The target was L-fuculose phosphate aldolase from Methanomicrobiales.

Target sequence: MNHAAEFQRIGKRLREEGLVSANFGNMSVRKGDGLLITRNGAFLDSPGELVYVAMAGAIPQEASSECKLHREVYRITPHHAVVHAHPPHAVATSLHRDRIVPVDSEGVMFCPSVPVVTGLPGSMEMAENVASALKDHKVVIVRGHGTVCGAGSLEEGYVLTSIVEHSCRVLLLSRGGCD

Starting minibinder sequence: SLSINSRKLVDALKSFRARGGVVNRDTLRIAARLAAEAGVPFTEADLEEARQAYLAEEGLPDNDDDLQ

Structure prediction before any mutation:
Amino acid sequence: MNHAAEFQRIGKRLREEGLVSANFGNMSVRKGDGLLITRNGAFLDSPGELVYVAMAGAIPQEASSECKLHREVYRITPHHAVVHAHPPHAVATSLHRDRIVPVDSEGVMFCPSVPVVTGLPGSMEMAENVASALKDHKVVIVRGHGTVCGAGSLEEGYVLTSIVEHSCRVLLLSRGGCD
Amino acid sequence: SLSINSRKLVDALKSFRARGGVVNRDTLRIAARLAAEAGVPFTEADLEEARQAYLAEEGLPDNDDDLQ
């Protein structure tokens, strides 16, 4: 598998759909006894070299600043890929709900319940809350922050992220500003 | 006519494509796996039926890349 090409292809899709912007967001896949993750400060549509990180020990400084989140997901779930994005409608919806229940055809079919968790960005608490939720779900929203998807592949992670963002947009629009 | 679940799958795929999503063989495989995990498993026959209906309703050619 050519990981660099896959990361660029999926990162480009995330950027084109407005699911990430600037150098925000990060992605990883399992590799050997560790993971390959996007670099700290990487623009996902042109991510450059990936960083290998072992499942234990120090995290290299060049790895994404959210690497501990990714590693915790791999430690306690069977997921093979993690996609972390900042979709604005998912973020907005998470401000007022503890769980997202879609009403659109995509969400109802593919992601019928999405939990919302809390935690300070970069903290081990957030990493643990996200990873725990991903034991029983494929997508979780960190309130006010972003989505984290655990998946079998980066493409699946992108599809789920796109679906959840669309579902949240439909929820917001269908309510007509009703909170 | 399609089963209730195949109809829902077709409608979801059409929605995804309408908003710029790419629906191809990988997307269909992902969709089937996600649906099964959400409690709506599809047989291979149901998936092929849904795929054919999707292509017909979207006016798309049946490419070998979409079949196996």

All structures and binding outcomes described here were computed rather than measured.

## Candidate 1: p.Leu34Glu

The swap p.Leu34Glu, in the binder's second helix, ranked far lower than the starting design, the first incumbent. Leu34 had packed against target Phe110, Lys138, Glu156 and Leu160, whereas the glutamate variant could not be placed reliably. Burying a negative charge among hydrophobic groups, next to another glutamate, was probably costly.

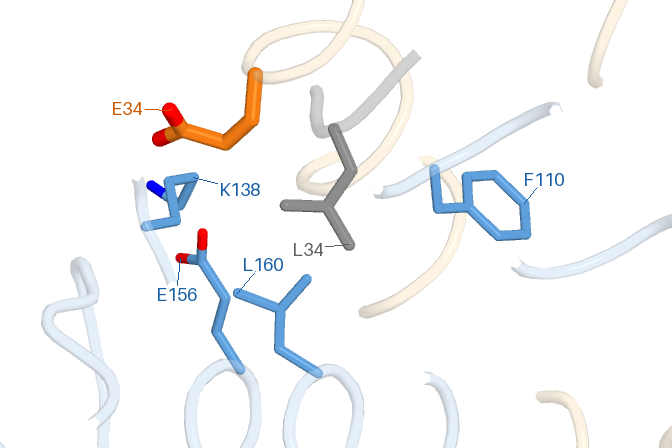
The p.Leu34Glu variant is overlaid on the incumbent's pose, with the old side chain gray, the new one orange, and target Phe110, Lys138, Glu156 and Leu160 blue. The close-ups each come from a single predicted structure, whose polar contacts are dashed; the text goes by what most predictions agree on, which may be fewer bonds.

## Candidate 2: p.Arg33Tyr

One residue earlier, p.Arg33Tyr gave a poorer predicted binder. Arg33 had formed a salt bridge with target Glu156 while lying near the similarly charged Lys138. Tyrosine yielded no dependable complex, suggesting that the salt bridge was worth more than any relief from repulsion.

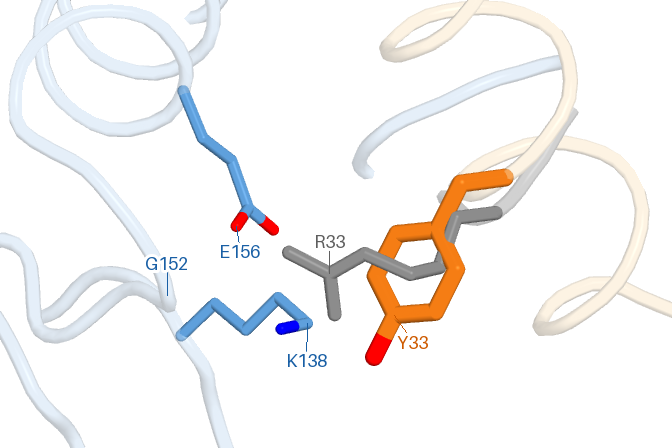
The p.Arg33Tyr swap is shown with target Lys138, Gly152 and Glu156.

## Candidate 3: p.Arg19Lys

In the first helix, p.Arg19Lys was predicted to be severely damaging. Arg19 had made a salt bridge to target Glu106, hydrogen-bonded to Ser162, including its backbone, and rested against His166. With lysine, the binder's placement became uncertain. Positive charge alone seemed insufficient, perhaps because arginine's flat guanidinium group can span partners that a single amino group cannot.

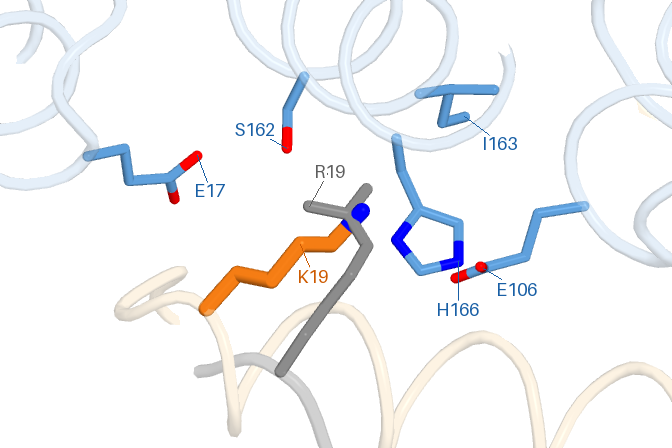
Target Glu17, Glu106, Ser162, Ile163 and His166 surround p.Arg19Lys.

## Candidate 4: p.Ala35Ile

With p.Ala35Ile in the second helix, the design was much less likely to bind, by the model. Ala35 had sat against target Phe110, and no convincing complex emerged with isoleucine. A space suited to a methyl group probably could not accept a branched side chain.

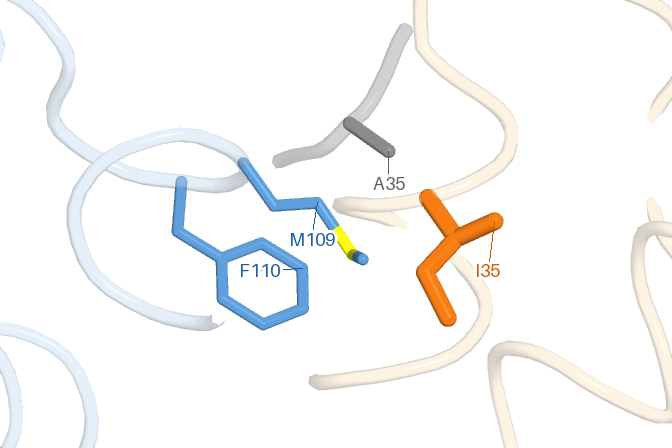
The p.Ala35Ile swap appears beside target Met109 and Phe110.

## Candidate 5: p.Asp11Asn

The first-helix swap p.Asp11Asn was predicted to be tolerated, ranking about level with the incumbent, and was not kept. Both side chains only grazed target Ser105, although binder Val22 gained contact with target Arg13. The charge at this peripheral position apparently mattered little.

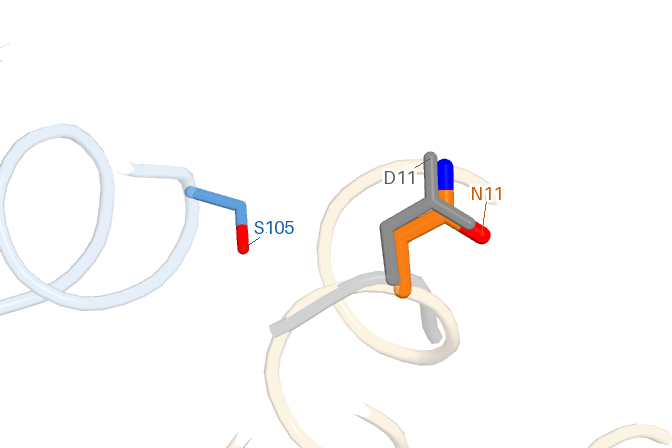
Target Ser105 is drawn beside p.Asp11Asn.

## Candidate 6: p.Arg33Lys

The second-helix swap p.Arg33Lys ranked far higher, and this candidate became the incumbent. Lys33 preserved the salt bridge to target Glu156 and also packed against that residue. Arginine's close approach to target Lys138 was absent from this model, as was the contact between binder Lys8 and target Met109. Taken with the tyrosine result, this suggested that the position favored a positive charge and that lysine fitted it more comfortably.

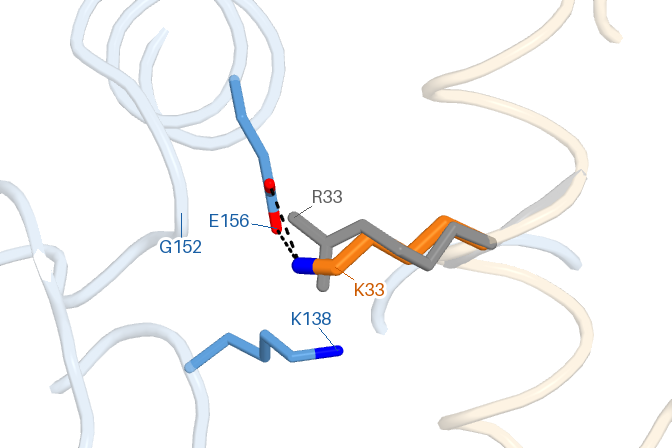
The p.Arg33Lys swap is shown among target Lys138, Gly152 and Glu156.

## Candidate 7: p.Leu34His

Introducing p.Leu34His into the new incumbent produced a much poorer predicted binder. Leucine's packing against target Phe110, Lys138, Glu156 and Leu160 gave way to an uncertain arrangement. Histidine is usually uncharged but still polar, so both replacements at this position pointed to a need for a nonpolar side chain.

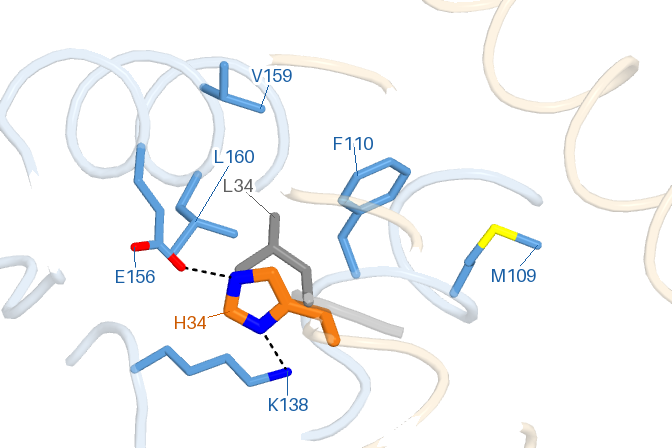
Target Met109, Phe110, Lys138, Glu156, Val159 and Leu160 frame p.Leu34His.

## Candidate 8: p.Gly21Met and p.Asp26Glu

Together, p.Gly21Met in the loop after the first helix and p.Asp26Glu in the second helix were predicted to be advantageous, and both were carried forward. Gly21 had made no lasting contact, whereas Met21 reached target Tyr158 and Val159. Glu26, like the aspartate, lay near the negative charge of target Glu155, but now also packed against it.

Elsewhere, binder Phe16 gained packing with target Phe110 and Ile163 but lost a backbone hydrogen bond to Glu106. Binder Val22 met target Arg13, while binder Leu9 and Ser15 lost their packing against Phe110 and Glu106, respectively. Methionine's cover of a hydrophobic patch was a plausible benefit, but neither swap was tested alone.

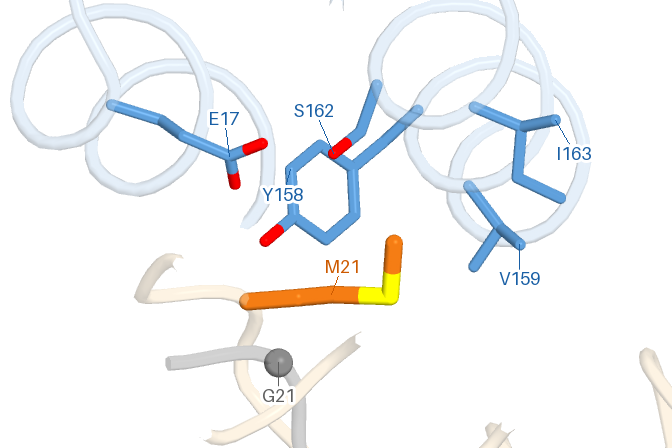
The p.Gly21Met swap is drawn with target Glu17, Tyr158, Val159, Ser162 and Ile163.

## Candidate 9: p.Asn24Trp

In the same loop, p.Asn24Trp ranked far lower. Asn24 had only brushed target Arg13 and Glu155. Tryptophan lay against target Arg9 and Arg13, and binder Arg19 gained a hydrogen bond to target His166. These added contacts did not explain the decline.

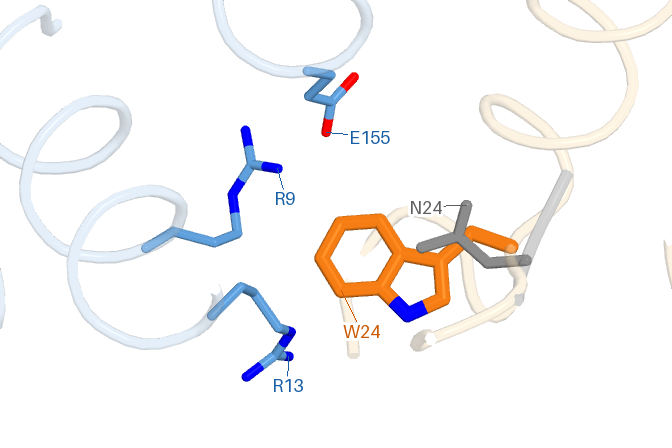
Target Arg9, Arg13 and Glu155 are shown around p.Asn24Trp.

## Candidate 10: p.Thr27Ile

The second-helix swap p.Thr27Ile left the ranking essentially unchanged, and the incumbent stayed. Threonine had lightly touched target Glu155 and Val159. Isoleucine packed against Glu155, and binder Leu34 regained contact with target Glu156. Extra hydrocarbon beside an acidic residue presumably offered little.

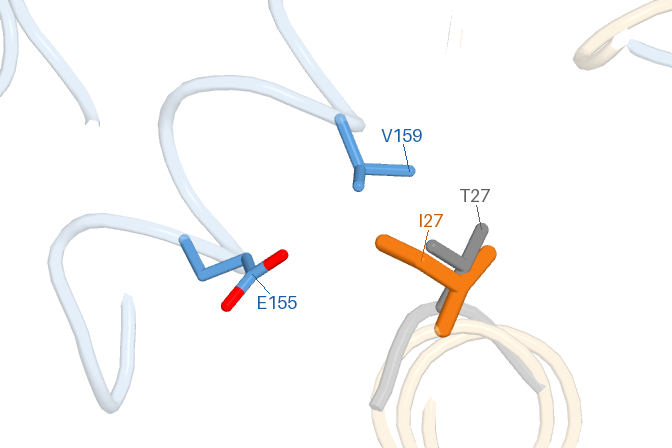
The p.Thr27Ile swap appears with target Glu155 and Val159.

## Candidate 11: p.Phe16Tyr and p.Arg19Ile

Combining p.Phe16Tyr and p.Arg19Ile in the first helix made binding far less likely, by the model. In the incumbent, Phe16 lay against target Glu106, Phe110 and Ile163, and Arg19 against His166. The candidate had no trustworthy placement. A buried tyrosine hydroxyl, the loss of arginine's reach, or both could have been responsible.

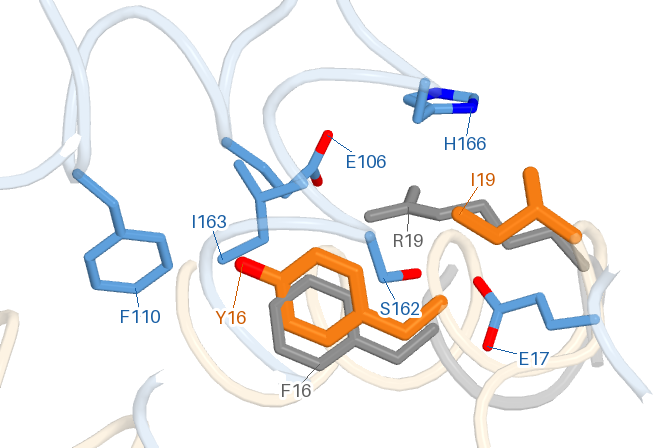
Both p.Phe16Tyr and p.Arg19Ile are shown with target Glu17, Glu106, Phe110, Ser162, Ile163 and His166.

## Candidate 12: p.Arg19Gln and p.Ile30Lys

The pair p.Arg19Gln and p.Ile30Lys was predicted to be highly damaging. Arg19 had contacted target His166, while Ile30, in the second helix, had packed against Glu155, Glu156 and Val159. The model could not settle on a complex. Any attraction between lysine and those glutamates may have been outweighed by lost packing, but the two swaps' effects could not be separated.

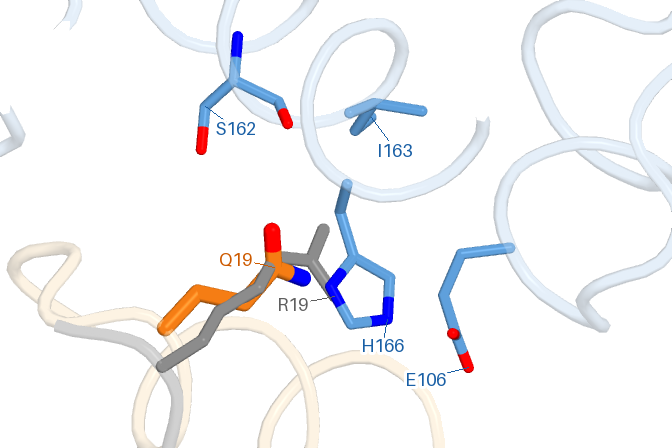
The p.Arg19Gln swap is overlaid on the incumbent's pose beside target Glu106, Ser162, Ile163 and His166.

## Candidate 13: p.Ala38Asn

Late in the second helix, p.Ala38Asn gave a much better predicted binder, which became the incumbent. Alanine had scarcely reached target Met109. Asparagine hydrogen-bonded to the backbone of Met109 and Phe110 and packed against Pro112. Binder Arg19 also gained hydrogen bonds to target Ser162 and His166, and binder Ala35 met target Met109. The small amide probably anchored the helix by pairing with exposed backbone groups, which a methyl group cannot do.

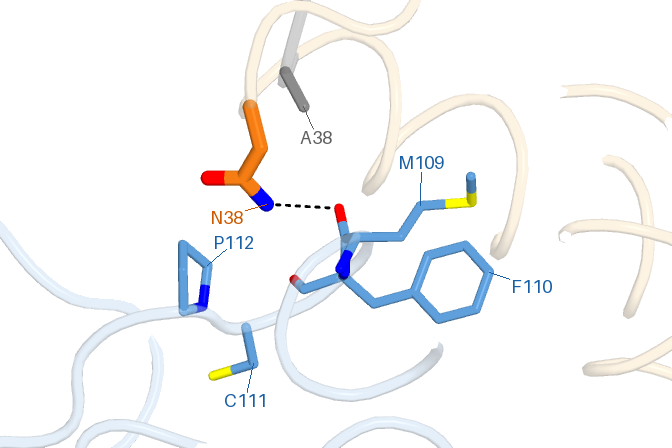
Target Met109, Phe110, Cys111 and Pro112 are drawn around p.Ala38Asn.

## Candidate 14: p.Arg19Asp

The charge reversal p.Arg19Asp ranked far below the new incumbent. There, Arg19 formed salt bridges with target Glu17 and Glu106, hydrogen-bonded to Ser162 and His166, and packed against the histidine. Aspartate kept the His166 contacts and paired with target Arg169. Binder Ser15 added packing against Glu106, and binder Val22 a backbone hydrogen bond to target Tyr158. These gains apparently could not repay the loss of arginine's links to both glutamates and the serine.

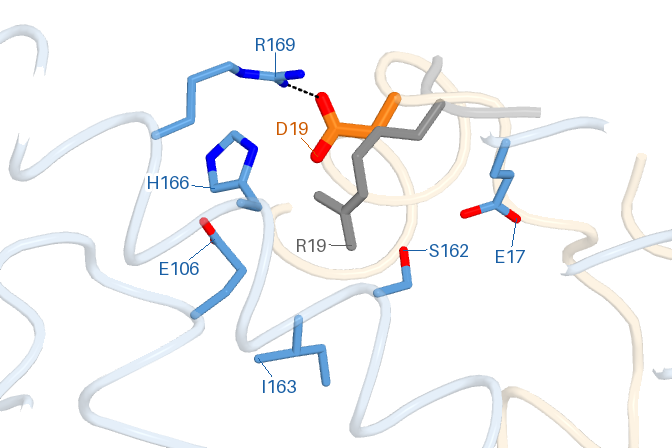
The p.Arg19Asp swap is shown with target Glu17, Glu106, Ser162, Ile163, His166 and Arg169.

## Candidate 15: p.Phe42Ser

In the loop after the second helix, p.Phe42Ser ranked lower. Phenylalanine had leaned on target Met109, whereas serine found no consistent partner. Binder Arg19 lost its salt bridge to target Glu106 and its hydrogen bond to His166, although binder Val22 gained a backbone hydrogen bond to target Tyr158. The ring probably supplied useful nonpolar cover for the methionine.

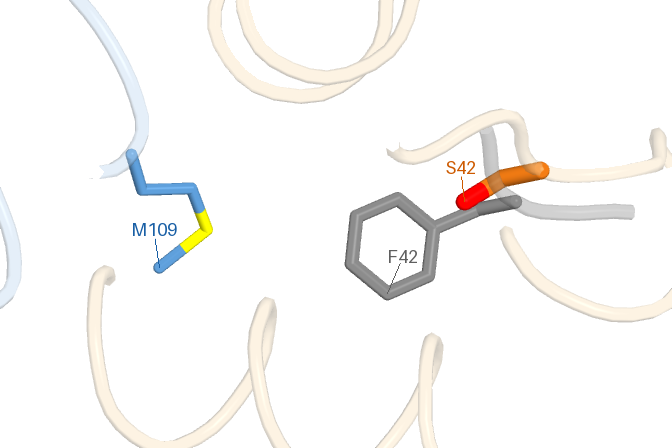
Target Met109 appears beside p.Phe42Ser.

## Candidate 16: p.Arg19Leu

Back in the first helix, p.Arg19Leu yielded a far poorer predicted binder. Leucine retained the packing against target His166 but none of arginine's salt bridges or hydrogen bonds. Even with binder Ser15 now packed against target Glu106, nonpolar contact seemed unable to replace that polar network.

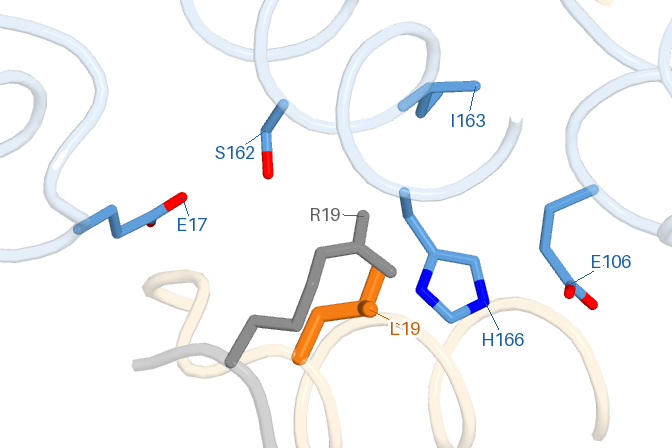
Target Glu17, Glu106, Ser162, Ile163 and His166 frame p.Arg19Leu.

## Candidate 17: p.Asn38Phe

The second-helix swap p.Asn38Phe was predicted to be strongly damaging. Phenylalanine still touched target Pro112 but could not hydrogen-bond to the backbone of Met109 and Phe110. Binder Arg19 also lost its hydrogen bond to target Ser162, and binder Met21 and Ala35 lost contact with target Val159 and Met109, respectively. Since both alanine and phenylalanine ranked well below asparagine, its advantage probably lay in hydrogen bonding more than bulk.

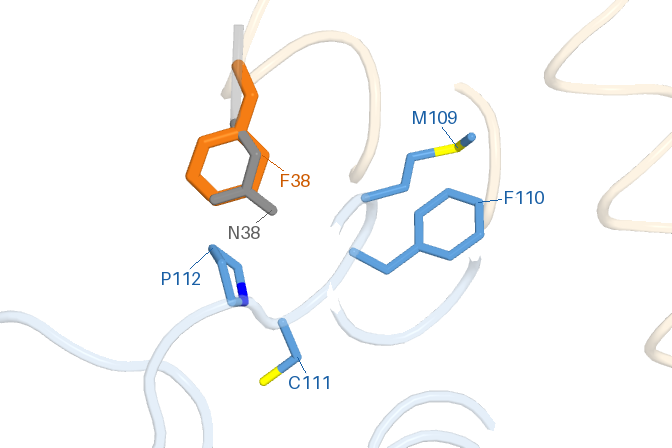
The p.Asn38Phe swap is drawn with target Met109, Phe110, Cys111 and Pro112.

## The resulting design

Candidate 13 was the best overall. It carried p.Gly21Met, p.Asp26Glu, p.Arg33Lys and p.Ala38Asn, ranked far higher than the starting design, and had a confidently predicted interface.

Final sequence: SLSINSRKLVDALKSFRARGMVVNRETLRIAAKLAAENGVPFTEADLEEARQAYLAEEGLPDNDDDLQ

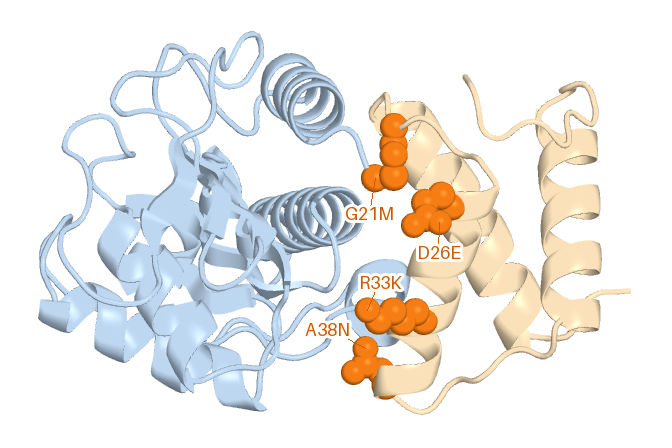
The whole complex is shown with the target pale blue, the binder pale orange, and side chains that differ from the start as orange spheres.

The predictions favored a nonpolar binder face over target Met109 and Phe110, built from Leu9, Ala12, Phe16, Ala31, Leu34, Ala35 and Phe42. Single swaps supported leucine at position 34, a small residue at 35 and a large hydrophobic one at 42. Binder Met21 and Ile30 extended this face toward target Tyr158 and Val159, although neither contribution was isolated.

Around that face, the preferred polar residues were specific. Position 19 favored arginine, which linked target Glu17, Glu106, Ser162 and His166. Position 33 favored lysine against target Glu156, even though it lay near Lys138 in the final model. Position 38 favored asparagine, whose amide reached the target backbone. Binder positions 11 and 27 tolerated the swaps tried without benefiting. The predictions argued against polar groups at 34, added bulk at 35, serine at 42, the aromatic residues tried at 24, 33 and 38, and every tested replacement of Arg19, even lysine.